# Substitutions in a minibinder against a Salmonella flagellin gene repressor

The target was the repressor of phase 1 flagellin gene from Salmonella abony.

Target sequence: MECMAVNDISYGREAEIWPRDYSMLARRVQFLRFNDIPVRLVSNNARIIIGYIAKFNPRENLILASDKPKGNKRIEVKLESLAILEELSGNDAFNLSLVPTDEFNLQQYTPSRRDYFSICNKCYKQGVGIKIYMKYGQVLTGKTTGVNACQVGVRTSNGNHMQVMFDWVSRITSSDYAE

Starting binder sequence: MSKYKIVAVELKDKKLVIKLGKFLNDLIFDAADKGLLDEEKLDVIVKYGDEIFIYEVAELFLDKVEEKIEKLKKEEQ

All structures and binding changes described here were predicted by computation, not measured.

## I6G+N25F

For I6G+N25F, predicted binding to the target was far lower. In the starting binder, I6 of the first strand lay against target L106, while N25 of the first helix touched target I50 and hydrogen-bonded to its backbone. Glycine has no side chain to pack and phenylalanine cannot supply that bond, so either substitution could have hurt. The candidate could not be placed reliably, and the starting design remained the running best.

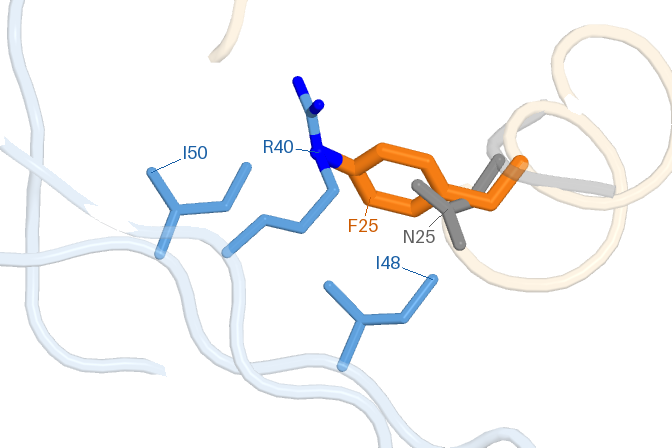
N25F near target R40, I48 and I50, with the old binder overlaid on the new pose, the old side chain gray, the new orange and target residues blue. Throughout, dashed lines are the polar contacts of just the one model drawn; only those that persist from model to model count as bonds in the text.

## Y4W+A32Q+D43Y

The computed outcome of Y4W+A32Q+D43Y was a large loss of binding. The binder's loop residue Y4 had touched target L106, helical A32 had met target I75, and D43 of the second strand had formed a salt bridge with target R47. Removing that charge or crowding the alanine's site may explain why no dependable pose emerged. The candidate was dropped.

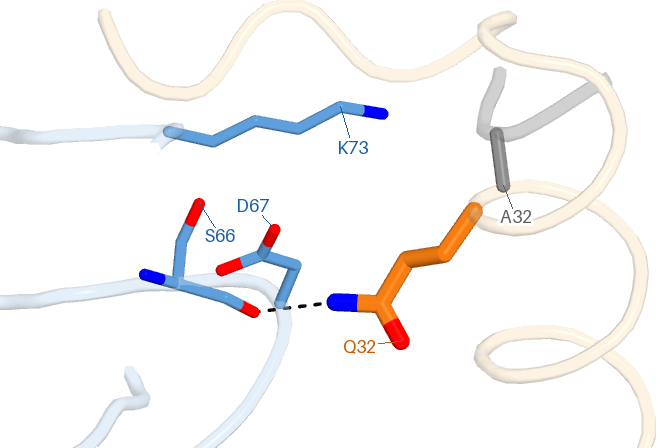
A32Q with target S66, D67 and K73, the old binder superimposed on the new pose.

## Y4I+V17F+I52M

Owing to Y4I+V17F+I52M, the modelled complex probably weakened. On the binder's third strand, M52 retained the contact with target F104, reached target T101 and made a backbone hydrogen bond with target V99. Helical F17 found target L96. However, binder positions 4 and 6 both left target L106, and binder F29 lost target I49 and R74. The added contacts apparently failed to compensate, and the starting design stood.

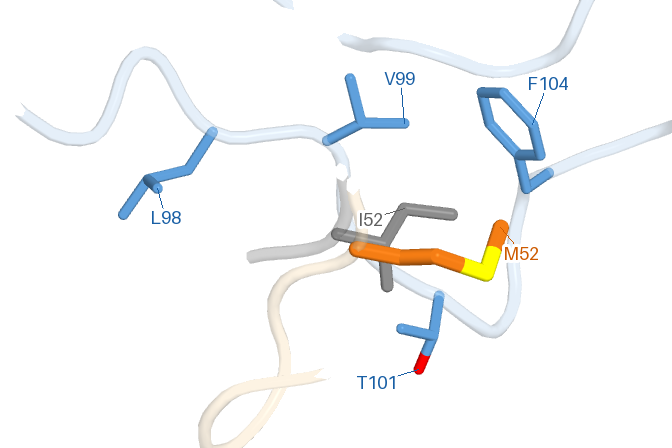
I52M with target L98, V99, T101 and F104.

## I52Y+E56Q

The I52Y+E56Q variant showed greatly reduced predicted binding. Both positions lay on the binder's third strand, where I52 had rested against target F104 and E56 had paired its charge with target R47. A bulky ring at one site or a neutral amide at the other could have disturbed the fit, but no trustworthy pose was available to distinguish them. Neither was kept.

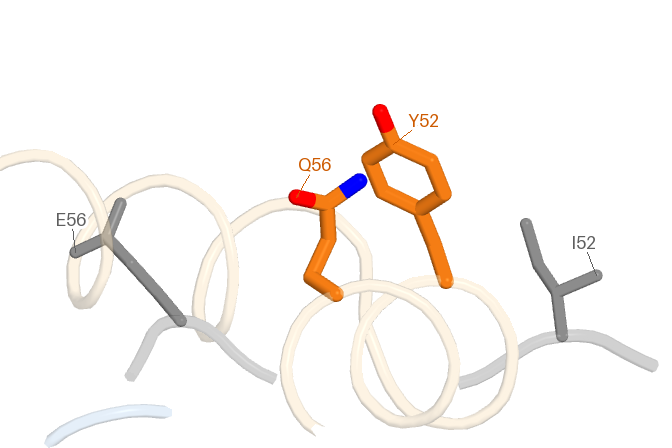
I52Y+E56Q, with the old binder overlaid on the new pose and no target residue near enough to draw.

## E51Q+F53Q

Variant E51Q+F53Q behaved as an improved binder in the predictions. On the third strand, E51 had only grazed target L96 and S97, whereas Q51 settled against target L96 and L98. Q53 preserved the phenylalanine's contact with target I48 and exchanged target L98 for L96, while binder I28 gained target I49. Removing a charge beside a leucine-bearing loop plausibly helped, although neither substitution was tested alone. This candidate became the running best.

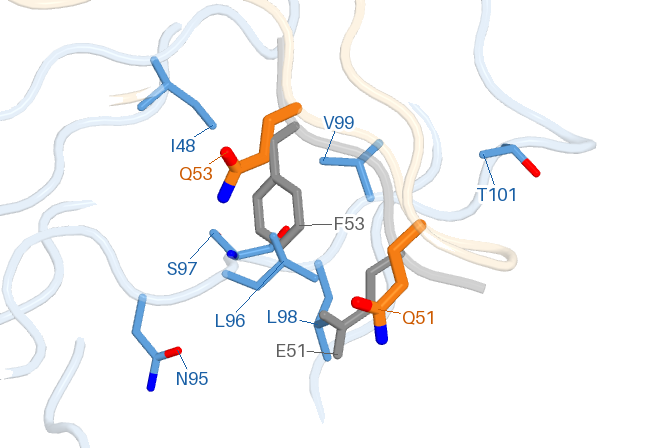
E51Q+F53Q with target I48, L96, S97, L98 and neighbouring residues.

## Y4N+K14R

For Y4N+K14R, computed binding was slightly higher. Binder position 4 stayed at the fringe of target R47, and helical position 14 moved its marginal contact from target L96 to N95. Elsewhere, binder D26 no longer sat close to the like-charged target D67, and binder F29 gained D67 while losing target L64 and R74. Relief of repulsion may have contributed, since the substituted residues' own contacts explained little. Both substitutions were carried forward.

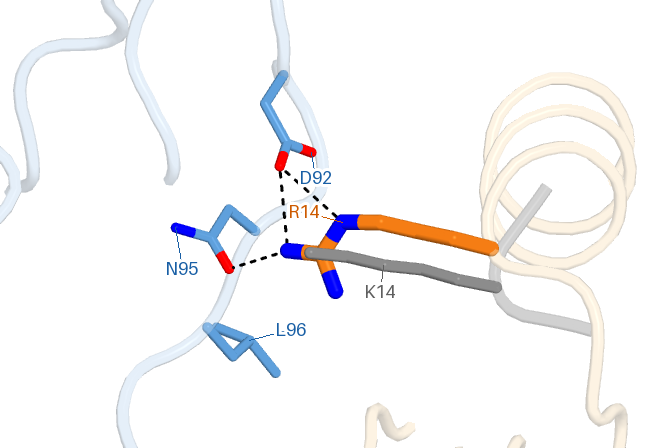
K14R with target D92, N95 and L96.

## I18T+L36E

The predicted outcome of I18T+L36E was a severe loss of binding. I18, on the binder's first helix, had leaned on target F94, while loop residue L36 had no persistent target partner. Threonine offers an aromatic ring less nonpolar surface, and glutamate might have unsettled the binder's own loop. The candidate had no reliable placement and was discarded.

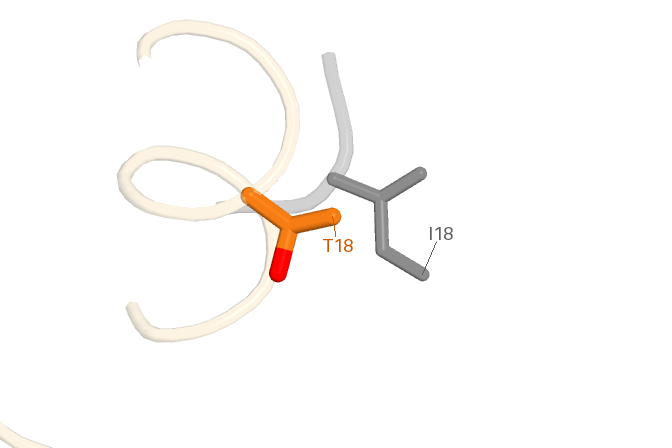
I18T, with the old binder superimposed on the new pose and no target residue within drawing range.

## I18T+I52Q

Owing to I18T+I52Q, the modelled complex weakened sharply. In the running best, I18 met target F94 and I52 lay against target V99 and F104. Making both isoleucines polar may have undermined two hydrophobic patches at once, though the new contacts could not be established. The running best was unchanged.

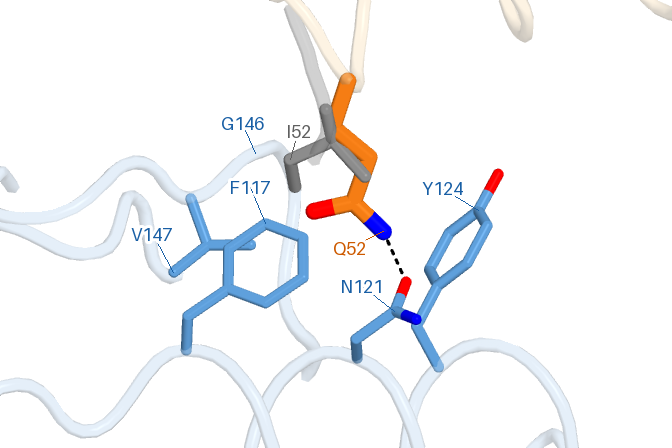
I52Q with target F117, N121, Y124, G146 and V147, the old binder overlaid on the new pose.

## K5P+G21I+I52Q

The K5P+G21I+I52Q variant showed much reduced computed binding. Binder K5 had made no lasting target contact, but proline removes a backbone hydrogen-bond donor and could have distorted the first strand. Isoleucine added bulk where helical G21 had skimmed target F94, and Q52 again replaced a hydrophobic partner of target V99 and F104. No credible pose resulted, and all three were set aside.

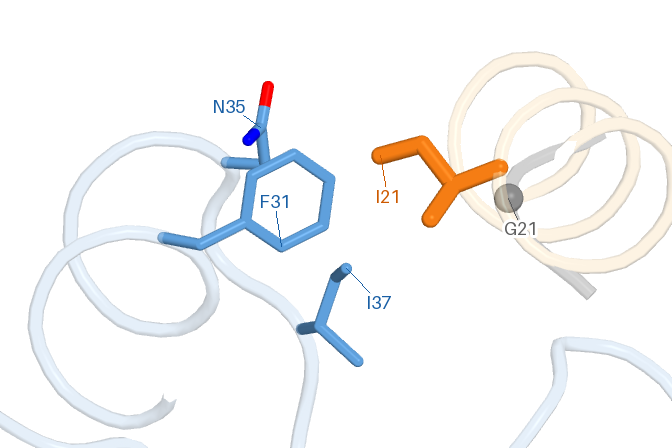
G21I with target F31, N35 and I37, the old binder superimposed on the new pose.

## G21I+A58V

Variant G21I+A58V behaved as a badly compromised binder in the predictions. Binder G21 had only brushed target F94, and A58 of the third strand had no regular target contact. Branched side chains at two formerly small positions might have strained the binder's packing, but the old contacts did not explain the loss and the new pose was uncertain. The pair was rejected.

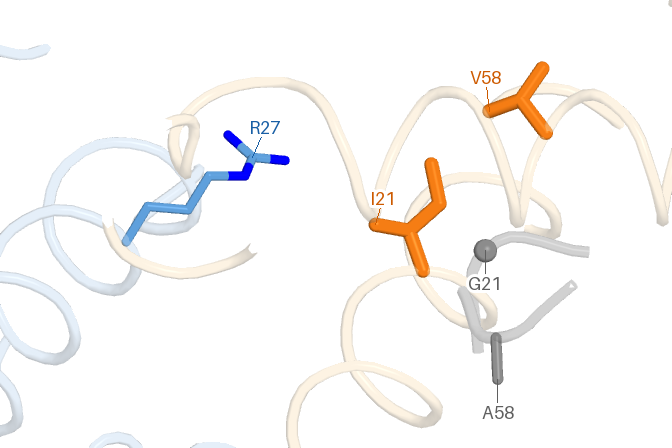
G21I+A58V with target R27, the old binder overlaid on the new pose.

## V17A+I18T+G21I

For V17A+I18T+G21I, predicted binding was slightly higher. On the first helix, A17 lacked a steady target partner, as valine had, T18 loosened the contact with target F94, and I21 just reached target I50. Binder F29 recovered target L64 and R74 and released D67.

I18T and G21I had each appeared in candidates that fared poorly. Positions 17, 18 and 21 lie about a helical turn apart or less, so shrinking the first two may have made room for the isoleucine. The trio entered the running best together.

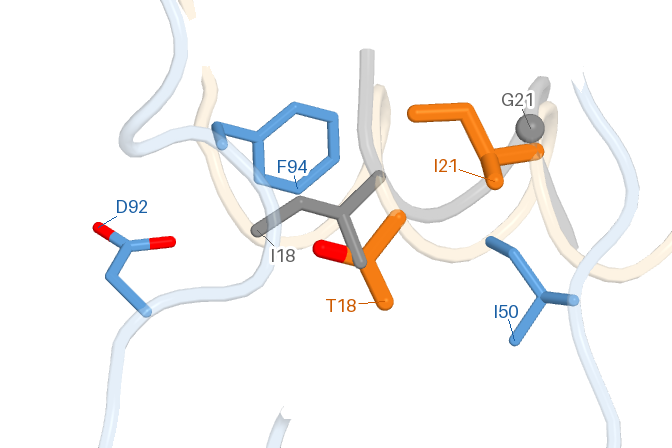
I18T+G21I with target I50, D92 and F94.

## R14N+Q51F

The modelled outcome of R14N+Q51F was a large loss of binding. By then, helical R14 had no consistent target contact and third-strand Q51 lay only loosely against target L98. Such peripheral contacts did not account for the result, and the candidate gave no dependable pose to inspect. It was not retained.

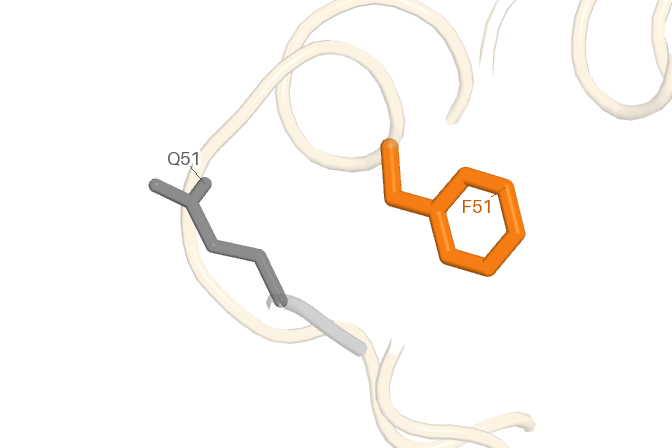
Q51F, with the old binder overlaid on the new pose and no target residue close enough to show.

## Q51D+E56Q

With Q51D+E56Q, the predicted complex stayed about as strong as before. D51 touched target L96 and hydrogen-bonded to the backbone of target S97. Binder R14 and T18 also gained hydrogen bonds, while Q53 lost target L98. Q56 lay against target R47 just as E56 had, the original salt bridge being already absent. This suggested that a charge at position 56 was dispensable in this setting. The running best was kept.

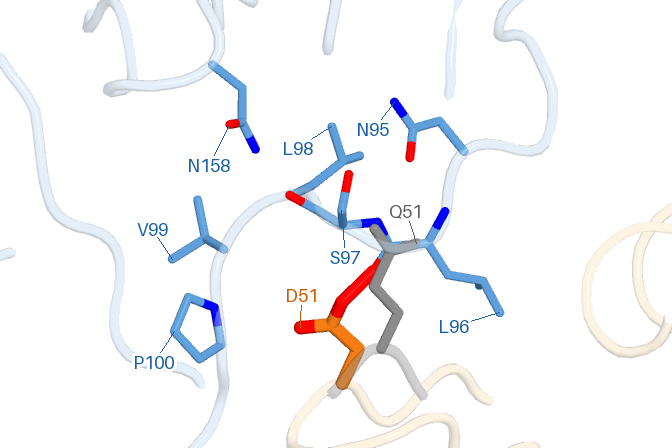
Q51D with target N95, L96, S97, L98 and nearby residues.

## Q51V+I52L

The Q51V+I52L variant showed sharply reduced predicted binding. On the third strand, V51 engaged target L96 and L98, and L52 reached target E103, whereas I52 no longer had a stable partner. But the binder shifted: D30 lost its salt bridge with target K73, Q53 left target L98, and E56 left target R47. The new packing seemed to come at the expense of more valuable interactions, and the candidate was dropped.

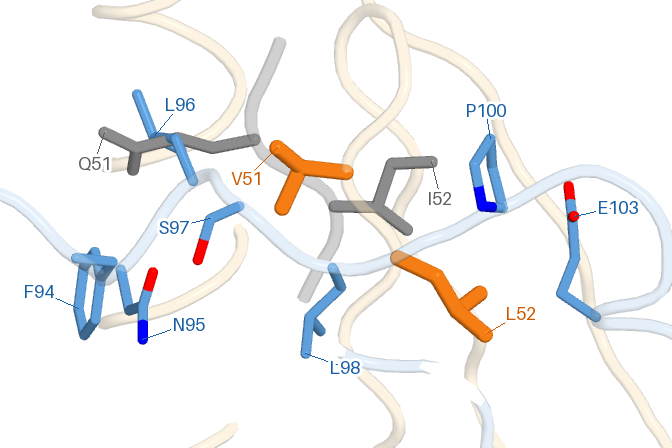
Q51V+I52L with target F94, L96, L98, E103 and their neighbours.

## N25I+Q53F+E59K

Variant N25I+Q53F+E59K behaved as a severely compromised binder in the calculations. Isoleucine could not reproduce the hydrogen bond from N25 to the backbone of target I50. Q53, which had touched target I48 and L98, reverted to phenylalanine, and E59K reversed a loop charge with no steady target contact. Both candidates that replaced N25 lacked a reliable pose, which implicated that bond without isolating it. None of the three was adopted.

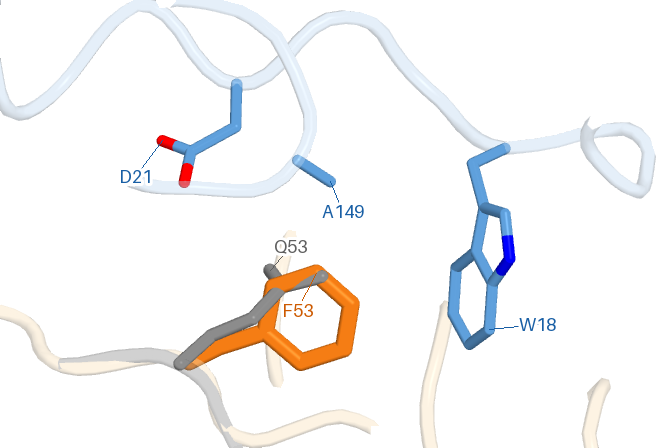
Q53F with target W18, D21 and A149, the old binder superimposed on the new pose.

## Y48W+I54L

For Y48W+I54L, computed binding was essentially steady. On the binder's second strand, W48 reached target L98, which the tyrosine had not held, while binder Q53 lost that same partner. On the third strand, L54 kept target R47 and the backbone hydrogen bond with target I48, and added target A46. A main-chain bond can survive a conservative side-chain exchange, which may explain the tolerance. The running best stayed in place.

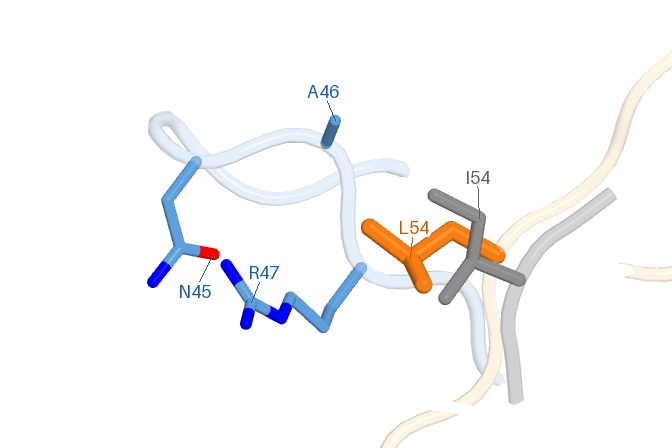
I54L with target N45, A46 and R47.

## The final design and what the target favored

The overall best carried Y4N+K14R+V17A+I18T+G21I+E51Q+F53Q. It had a confidently modelled interface and was predicted to bind far better than the starting design.

Final binder sequence: MSKNKIVAVELKDRKLATKLIKFLNDLIFDAADKGLLDEEKLDVIVKYGDQIQIYEVAELFLDKVEEKIEKLKKEEQ

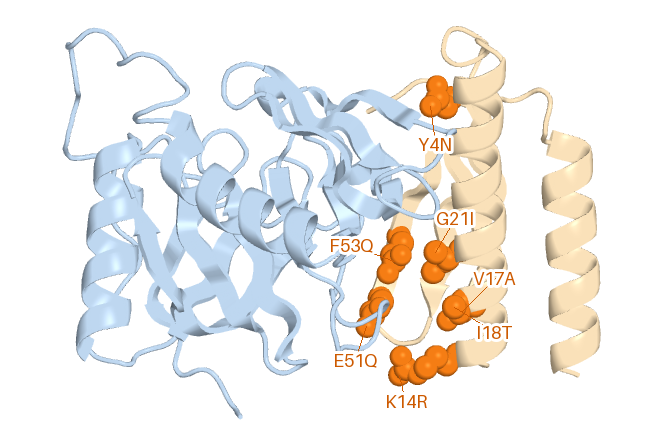
The whole final complex, with the target pale blue, the binder pale orange and side chains that differ from the start as orange spheres.

The predictions favored a binder that met the target's strands with a helix and a strand of its own. On the helix, aromatic F29 spanned target I49, L64, A65, S66, K73, R74 and I75, and the amide of N25 bonded to the backbone of target I50. Small A32 fitted against target I75, while acidic D30 paired with target K73 and D33 lay alongside that lysine.

On the third strand, position 54 bonded through its backbone to target I48 and accommodated isoleucine or leucine, with Q53 and aromatic Y55 also touching that target residue. Acidic D43 paired with target R47, whereas position 56 could be neutral in one combination. Glutamines at binder positions 51 and 53 were favored as a pair.

The predictions disfavored combinations that made binder position 25 or 51 hydrophobic, replaced I52, or enlarged A32 while removing the charge of D43. Bulk at position 21 was favored only alongside smaller residues at 17 and 18. Because every candidate carried several substitutions, these preferences remained inferences about combinations.